Designing a nanobody against a Shinella DUF3606 protein

The target is a DUF3606 domain-containing protein from an unclassified Shinella.

Target sequence: MRQRAGSTMGHARLIYSVDEFADRYSLPLDEAADYHRRFGPDRDELDAFMATKAEADANRARLRRWKN

Starting nanobody, numbered sequentially along the chain: QVQLVESGGGSVQAGGSLRLSCAASGNIDSIKVMGWFRQAPGKEREGVAALYRYFDLPYYADSVKGRFTVSLDNAKNTVYLQMNSLKPEDTALYYCAAGLSFRGLNVLDPNQYDYWGQGTQVTVSA

All structures and binding effects here are model predictions, so experiments might show something different.

What happens when the nanobody's CDR3 loop takes the mutation F102T?

Result: Predicted affinity is much lower than for the starting design, which remains the incumbent. The binder's Phe102 lies against the target's helical residues Phe39, Glu45, Ala48, Phe49 and Thr52, and its backbone hydrogen bonds to Glu45. With threonine, no reliable binding arrangement emerges. A small polar side chain probably cannot cover this largely nonpolar patch.

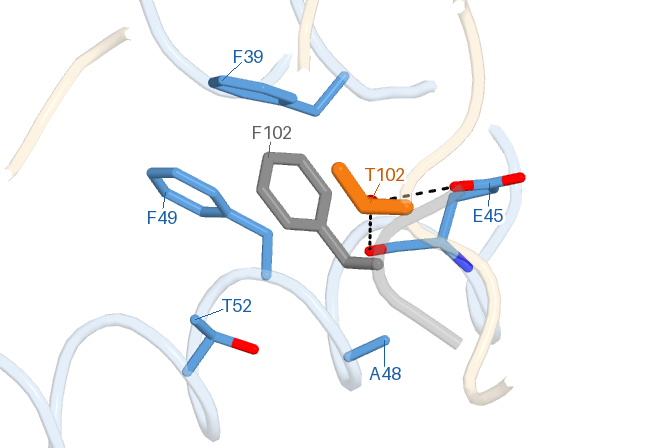
F102T is shown with the old side chain in gray, the new one in orange, and target residues Phe39, Glu45, Ala48, Phe49 and Thr52 in blue. These views use one predicted model apiece and draw its polar contacts as dashes; the text goes by what most predictions agree on, which may be fewer bonds.

How does a candidate fare with L57I in CDR2 and F102W in CDR3?

Result: It has far lower predicted affinity and cannot be placed on the target with confidence. In the incumbent, Leu57 rests against the target's Glu55, Ala56 and Asn59. Isoleucine branches closer to the backbone, while tryptophan enlarges the ring at 102. Both remain hydrophobic, so shape may matter, but this pair cannot show which mutation is responsible.

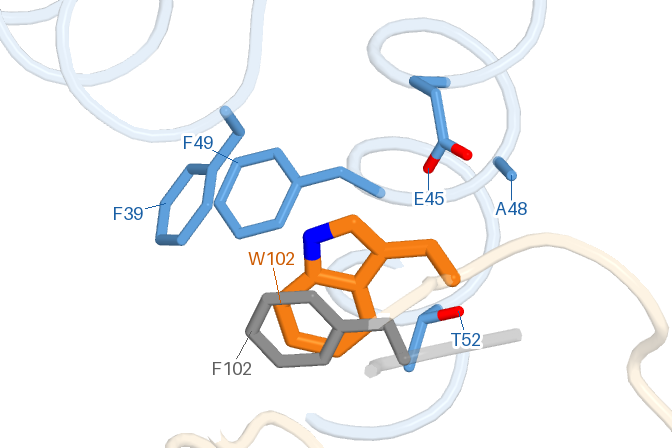
F102W is shown among target residues Phe39, Glu45, Ala48, Phe49 and Thr52.

What about the neighboring CDR2 mutations Y54G and F55L?

Result: Predicted affinity is much lower, and the bound position becomes uncertain. The binder's Tyr54 normally meets the target's Phe39, while Phe55 lies along the target's Phe49, Thr52, Lys53 and Ala56. Glycine removes a side chain and loosens the backbone, and leucine offers less surface than phenylalanine. Losing either ring could account for the drop.

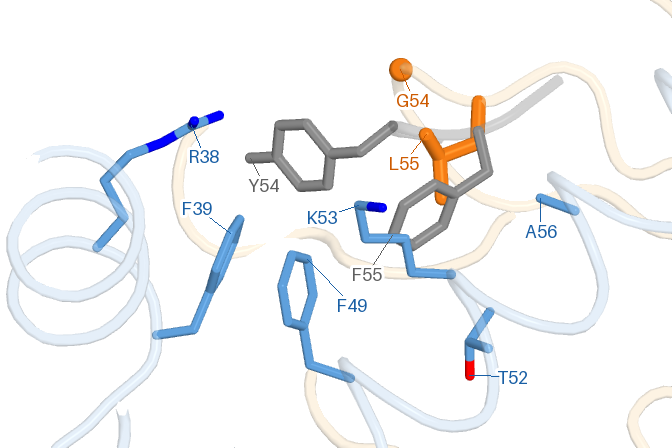
Y54G and F55L are overlaid on the incumbent's pose near target residues Phe39, Phe49, Thr52 and Lys53.

Suppose K32M in CDR1, F55E and P58T in CDR2, and R103H in CDR3 come together. What follows?

Result: The candidate's predicted affinity is far lower, with no dependable model of the complex. In the incumbent, Lys32 touches the target's Phe39, Arg103 forms salt bridges with the target's Asp44 and Glu45, and Pro58 makes no lasting contact. Glutamate at 55 puts a charge where a ring was packed, and mostly neutral histidine is a poor salt bridge partner. Both are plausible costs, though neither is isolated.

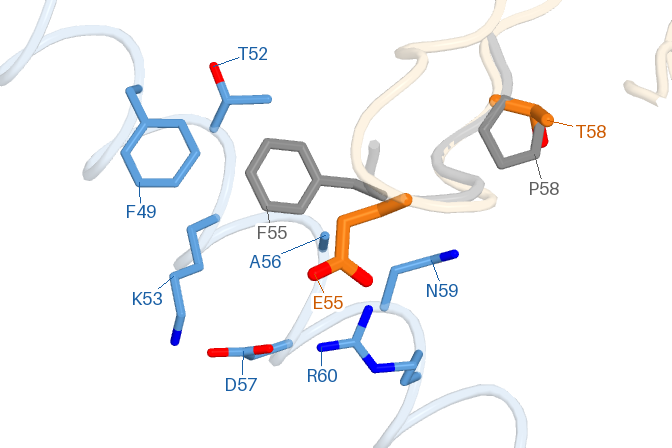
F55E and P58T are overlaid on the incumbent's pose near target residues Phe49, Thr52, Ala56 and Asn59.

Which way do K32R in CDR1 and Y59N in CDR2 move the prediction?

Result: Predicted affinity is higher, and this candidate becomes the incumbent. Arg32 keeps the contact with the target's Phe39 and adds a hydrogen bond to the backbone of the target's Arg38. Asn59 gives up the hydrogen bond that tyrosine made to the target's Glu55. Arginine's reach and flat, hydrogen-donating tip may outweigh that loss, but the gain belongs to the pair.

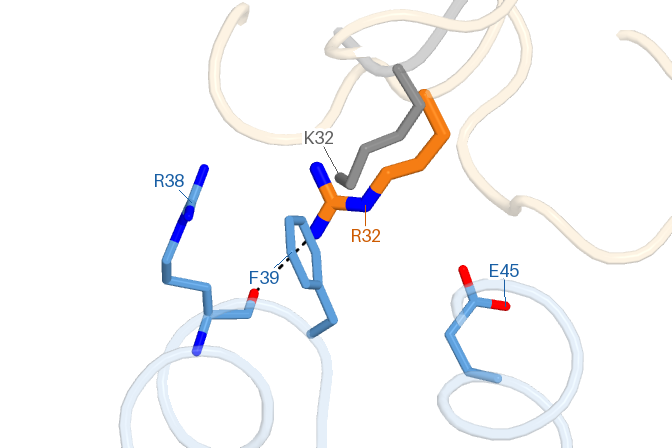
K32R is shown beside target residues Arg38, Phe39 and Glu45.

What does R53T, in CDR2, do on its own?

Result: It gives higher predicted affinity and is carried forward. Neither arginine nor threonine here holds a steady contact with the target, but the neighboring Tyr54 now reaches the target's Phe49 as well as Phe39. The effect therefore seems indirect: the smaller, branched residue may help the loop settle its ring against the target's aromatic surface.

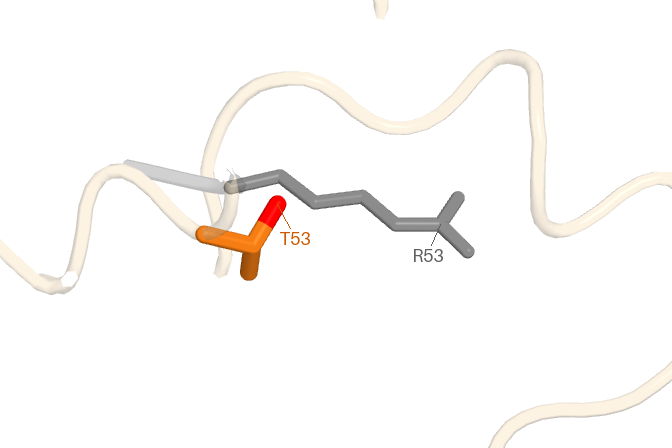
R53T is shown with no target residue close enough to be drawn.

How does the prediction respond to Y54F in CDR2 with L100F in CDR3?

Result: Predicted affinity is lower, so the incumbent stays. Phe54 still meets the target's Phe39 and Phe49 and also touches Arg38, while residue 100 only grazes the target's Glu45 in either form. Elsewhere, the binder's Arg103 loses its salt bridge to Glu45. That loss or the missing tyrosine hydroxyl may contribute, and an added contact evidently does not guarantee a gain.

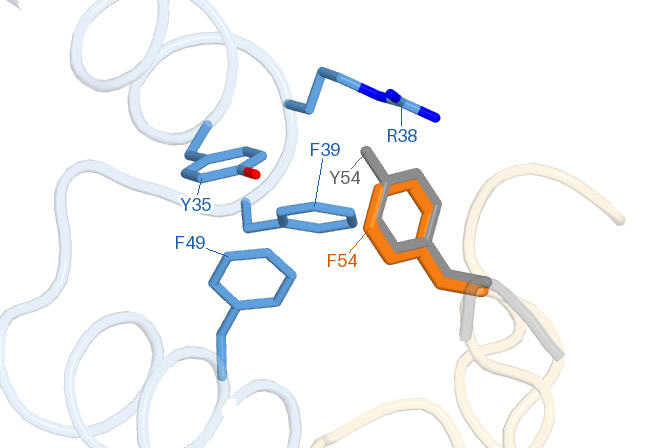
Y54F is shown with target residues Tyr35, Arg38, Phe39 and Phe49.

What should we expect from Y54I together with L100H, F102L and R103N?

Result: This combination has much lower predicted affinity. Ile54 and His100 keep their predecessors' contacts. Leu102 retains the backbone hydrogen bond and touches the target's Ala48 and Phe49, but no longer packs against Phe39, Glu45 or Thr52. Asn103 touches the target's Asp44 but lacks the salt bridges that the incumbent's arginine makes to Asp42 and Glu45. Thinner packing and lost charge pairing are both likely contributors.

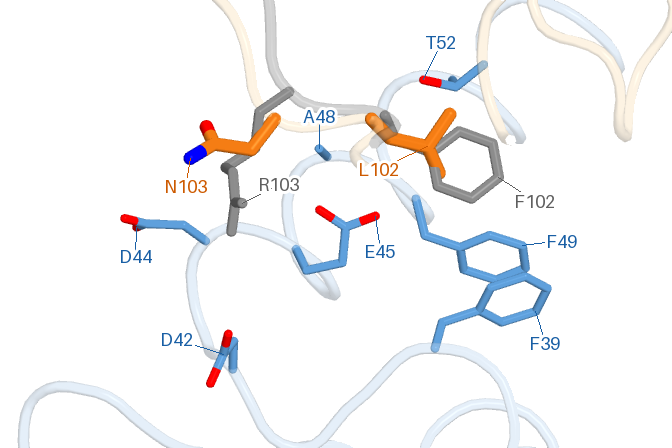
F102L and R103N are shown near target residues Phe39, Asp42, Asp44, Glu45 and Phe49.

And if Y54F is paired with F55V?

Result: Predicted affinity is far lower, and no convincing bound structure appears. The incumbent's Phe55 spans the target helix from Phe49 to Ala56, with a backbone hydrogen bond to Arg60. Valine is probably too short to cover that stretch. The earlier candidate containing Y54F kept its packing at 54, so suspicion falls on F55V, although it is not tested alone.

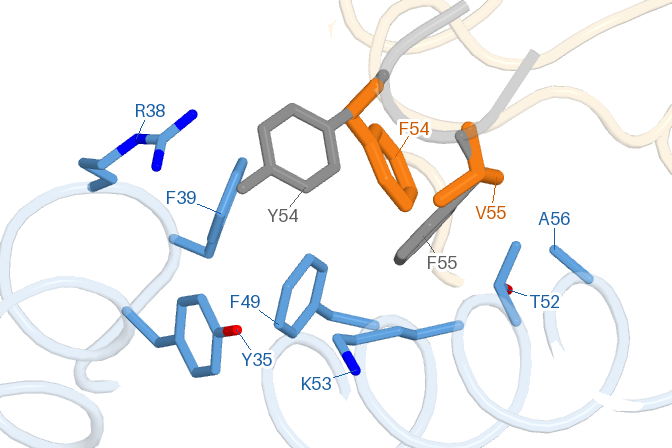
Y54F and F55V are shown near target residues Arg38, Phe39, Phe49, Thr52 and Ala56.

Where do F55R and R103Y take the design?

Result: They lead to much lower predicted affinity and leave the nanobody's placement unresolved. Arginine at 55 is long, but brings a flexible, charged group near the target's Lys53. Tyrosine at 103 cannot form salt bridges with the target's Asp42 and Glu45. Exchanging the locations of ring and charge may mismatch either surface, or both.

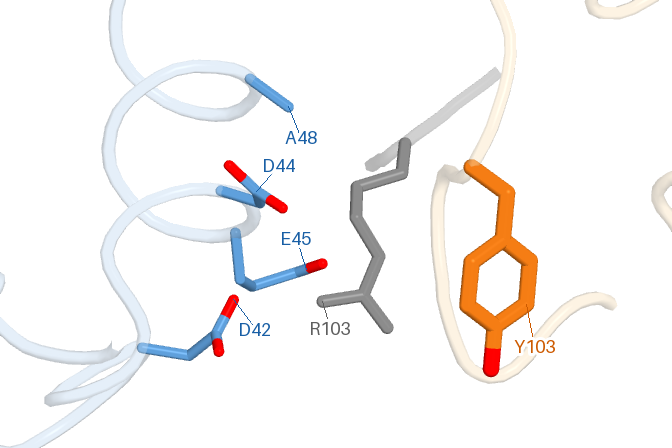
R103Y is overlaid on the incumbent's pose beside target residues Asp42, Asp44, Glu45 and Ala48.

What is the effect of Y54L alone?

Result: Predicted affinity is much lower. Leu54 still touches the target's Phe39 but loses Phe49, the contact that appeared with R53T. Being hydrophobic is apparently not enough here, and tyrosine's long, flat side chain seems better shaped to lie across both target rings.

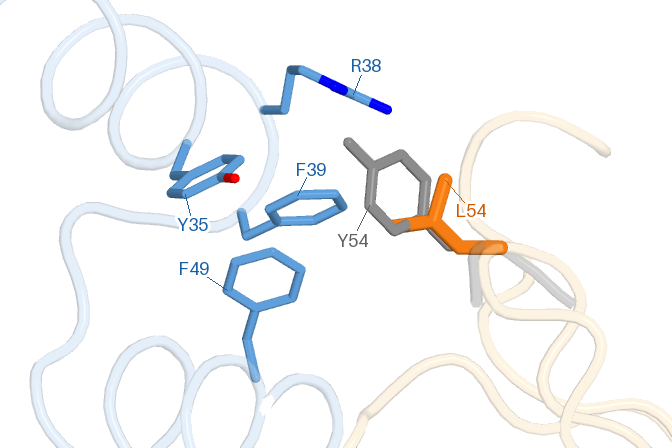
Y54L is shown beside target residues Tyr35, Arg38, Phe39 and Phe49.

How does F102N compare with the incumbent?

Result: Its predicted affinity is far lower. Asn102 keeps the backbone hydrogen bond to the target's Glu45, but its packing shrinks to Ala48 alone. The nanobody shifts, and its Tyr52, Thr53 and Tyr54 form backbone hydrogen bonds with the target's Arg64. These new bonds apparently cannot make up for uncovering the nonpolar patch.

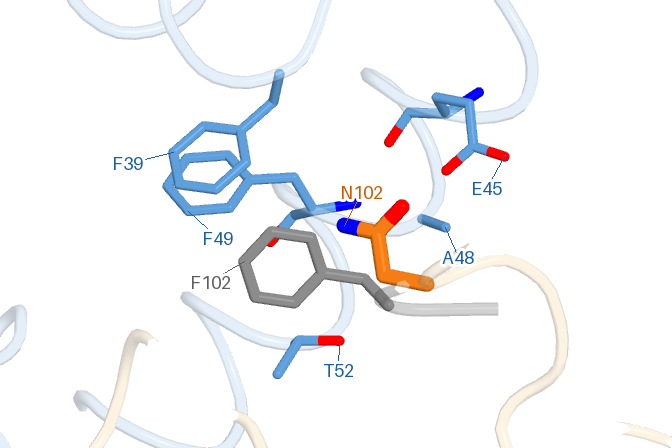
F102N is shown among target residues Phe39, Glu45, Ala48, Phe49 and Thr52.

What comes of R32L in CDR1?

Result: Much lower affinity is predicted, with no trustworthy binding position. In the incumbent, Arg32 leans on the target's Phe39, a contact leucine might seem able to supply. That contact alone does not explain the result. Lysine and arginine both support a modelled complex, suggesting that length or positive charge matters beside this ring.

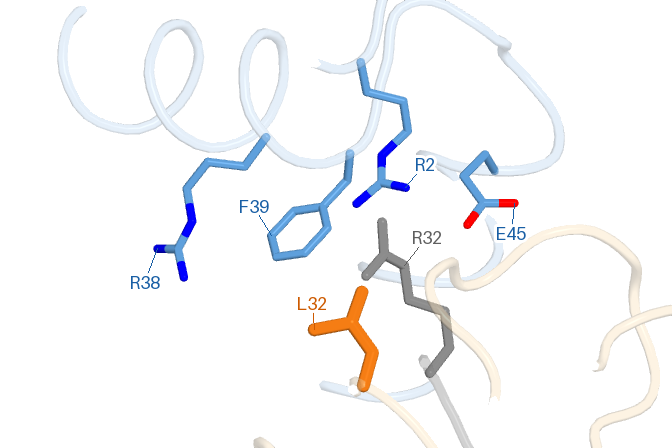
R32L is shown with target residues Arg2, Arg38, Phe39 and Glu45.

What happens with Y52F and D56G in CDR2, plus S101F and F102W in CDR3?

Result: Predicted affinity is higher, and all four mutations enter the incumbent. Phe52 still touches the target's Thr52, and residue 56 remains without a stable contact. Phe101 packs against the target's Glu45 in place of serine's hydrogen bond. Trp102 preserves the contacts of Phe102 with a broader ring.

Other binder residues adjust: Arg32 gains a salt bridge to Glu45, Tyr54 a hydrogen bond to Arg38, and Leu105 a contact with Thr52. Arg103 loses its packing against Asp44 and Glu45 and its salt bridge to Glu45. No single mutation can claim the gain, but tryptophan fits at 102 in this setting, so the earlier loss with F102W may reflect L57I or the different surrounding sequence.

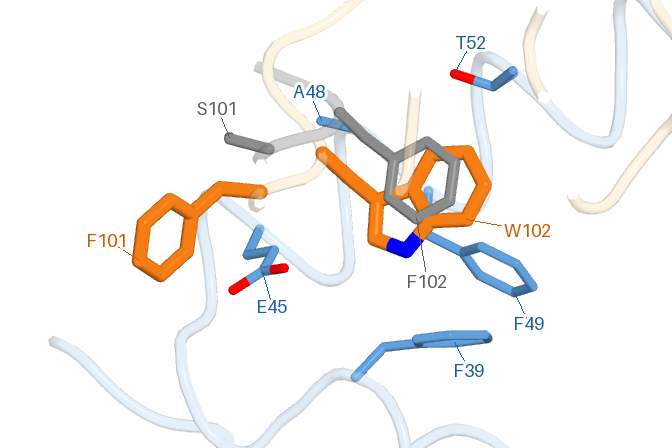
S101F and F102W are shown with target residues Phe39, Glu45, Ala48, Phe49 and Thr52.

What if F52Y returns that CDR2 position to tyrosine?

Result: Predicted affinity is much lower, and Phe52 is kept. Tyr52 still meets the target's Thr52, but the nanobody moves and its Leu105 loses contact with that same residue. Earlier incumbents accommodated tyrosine, so the hydroxyl's cost probably depends on context, perhaps through crowding in the rearranged interface.

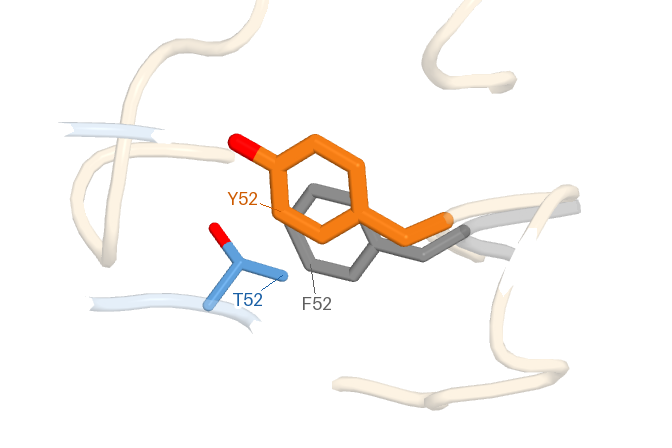
F52Y is shown beside target residue Thr52.

How does the CDR2 mutation L57V fare?

Result: With valine, predicted affinity is far lower and the complex is poorly defined, so the incumbent stands. Leu57 reaches the target's Glu55, Ala56 and Asn59. Valine is shorter and, like the isoleucine tried earlier, branches next to the backbone. Leucine's reach and more distant branch seem to suit this part of the helix.

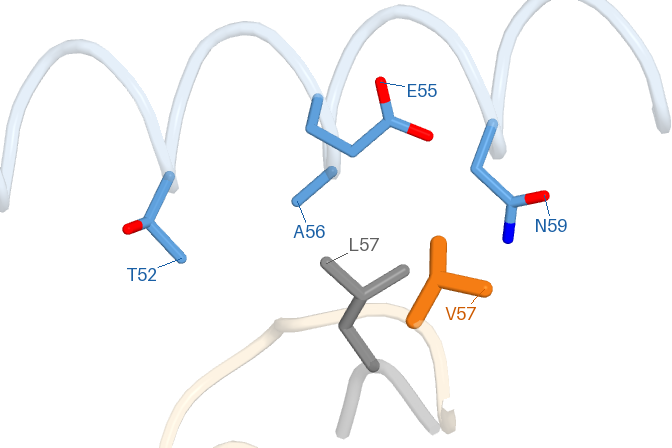
L57V is overlaid on the incumbent's pose near target residues Thr52, Glu55, Ala56 and Asn59.

The best design overall carries K32R, Y52F, R53T, D56G, Y59N, S101F and F102W. Its predicted affinity is much higher than the starting design's, and its interface is modelled with confidence.

Final sequence: QVQLVESGGGSVQAGGSLRLSCAASGNIDSIRVMGWFRQAPGKEREGVAALFTYFGLPNYADSVKGRFTVSLDNAKNTVYLQMNSLKPEDTALYYCAAGLFWRGLNVLDPNQYDYWGQGTQVTVSA

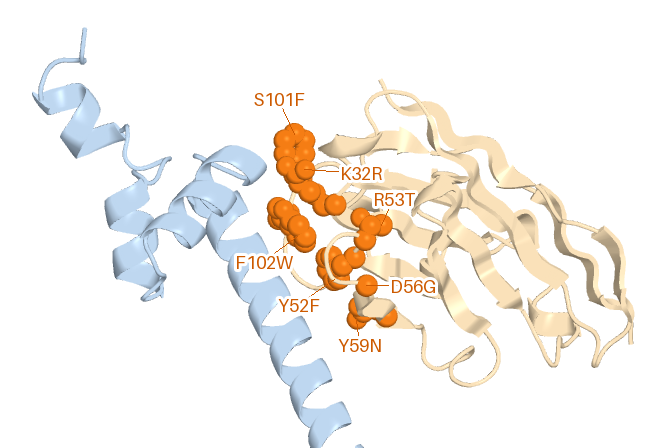
The final complex is shown with the target in pale blue, the binder in pale orange, and side chains that differ from the start as orange spheres.

So what does this target want from a binder? The predictions favor aromatic cover over its helical surface around Phe39, Phe49 and Thr52. Binder position 102 supplies a large ring, phenylalanine or, in the final setting, tryptophan, along with a backbone hydrogen bond to the target's Glu45. Tyrosine at 54 spans the target's Phe39 and Phe49 and hydrogen bonds to Arg38, while phenylalanine at 55 and leucine at 57 continue the packing along the helix.

Around that core, the predictions favor a long, positive side chain at 32, where arginine reaches the target's Phe39 and Glu45. In the final design they prefer phenylalanine at 52, which joins the binder's Leu105 against the target's Thr52. Threonine at 53 appears to help indirectly. The separate value of Phe101, Gly56 and Asn59 is unknown, and the early salt bridges from Arg103 do not appear essential.

The changes to avoid, according to the predictions, are nonaromatic replacements at 54, 55 and 102, leucine at 32, valine and possibly isoleucine at 57, and a restored hydroxyl at 52 in the final setting. The evidence at 55 comes only from combined mutations, but at 54 and 57 single mutations suggest that a hydrophobic side chain also needs a matching reach and shape.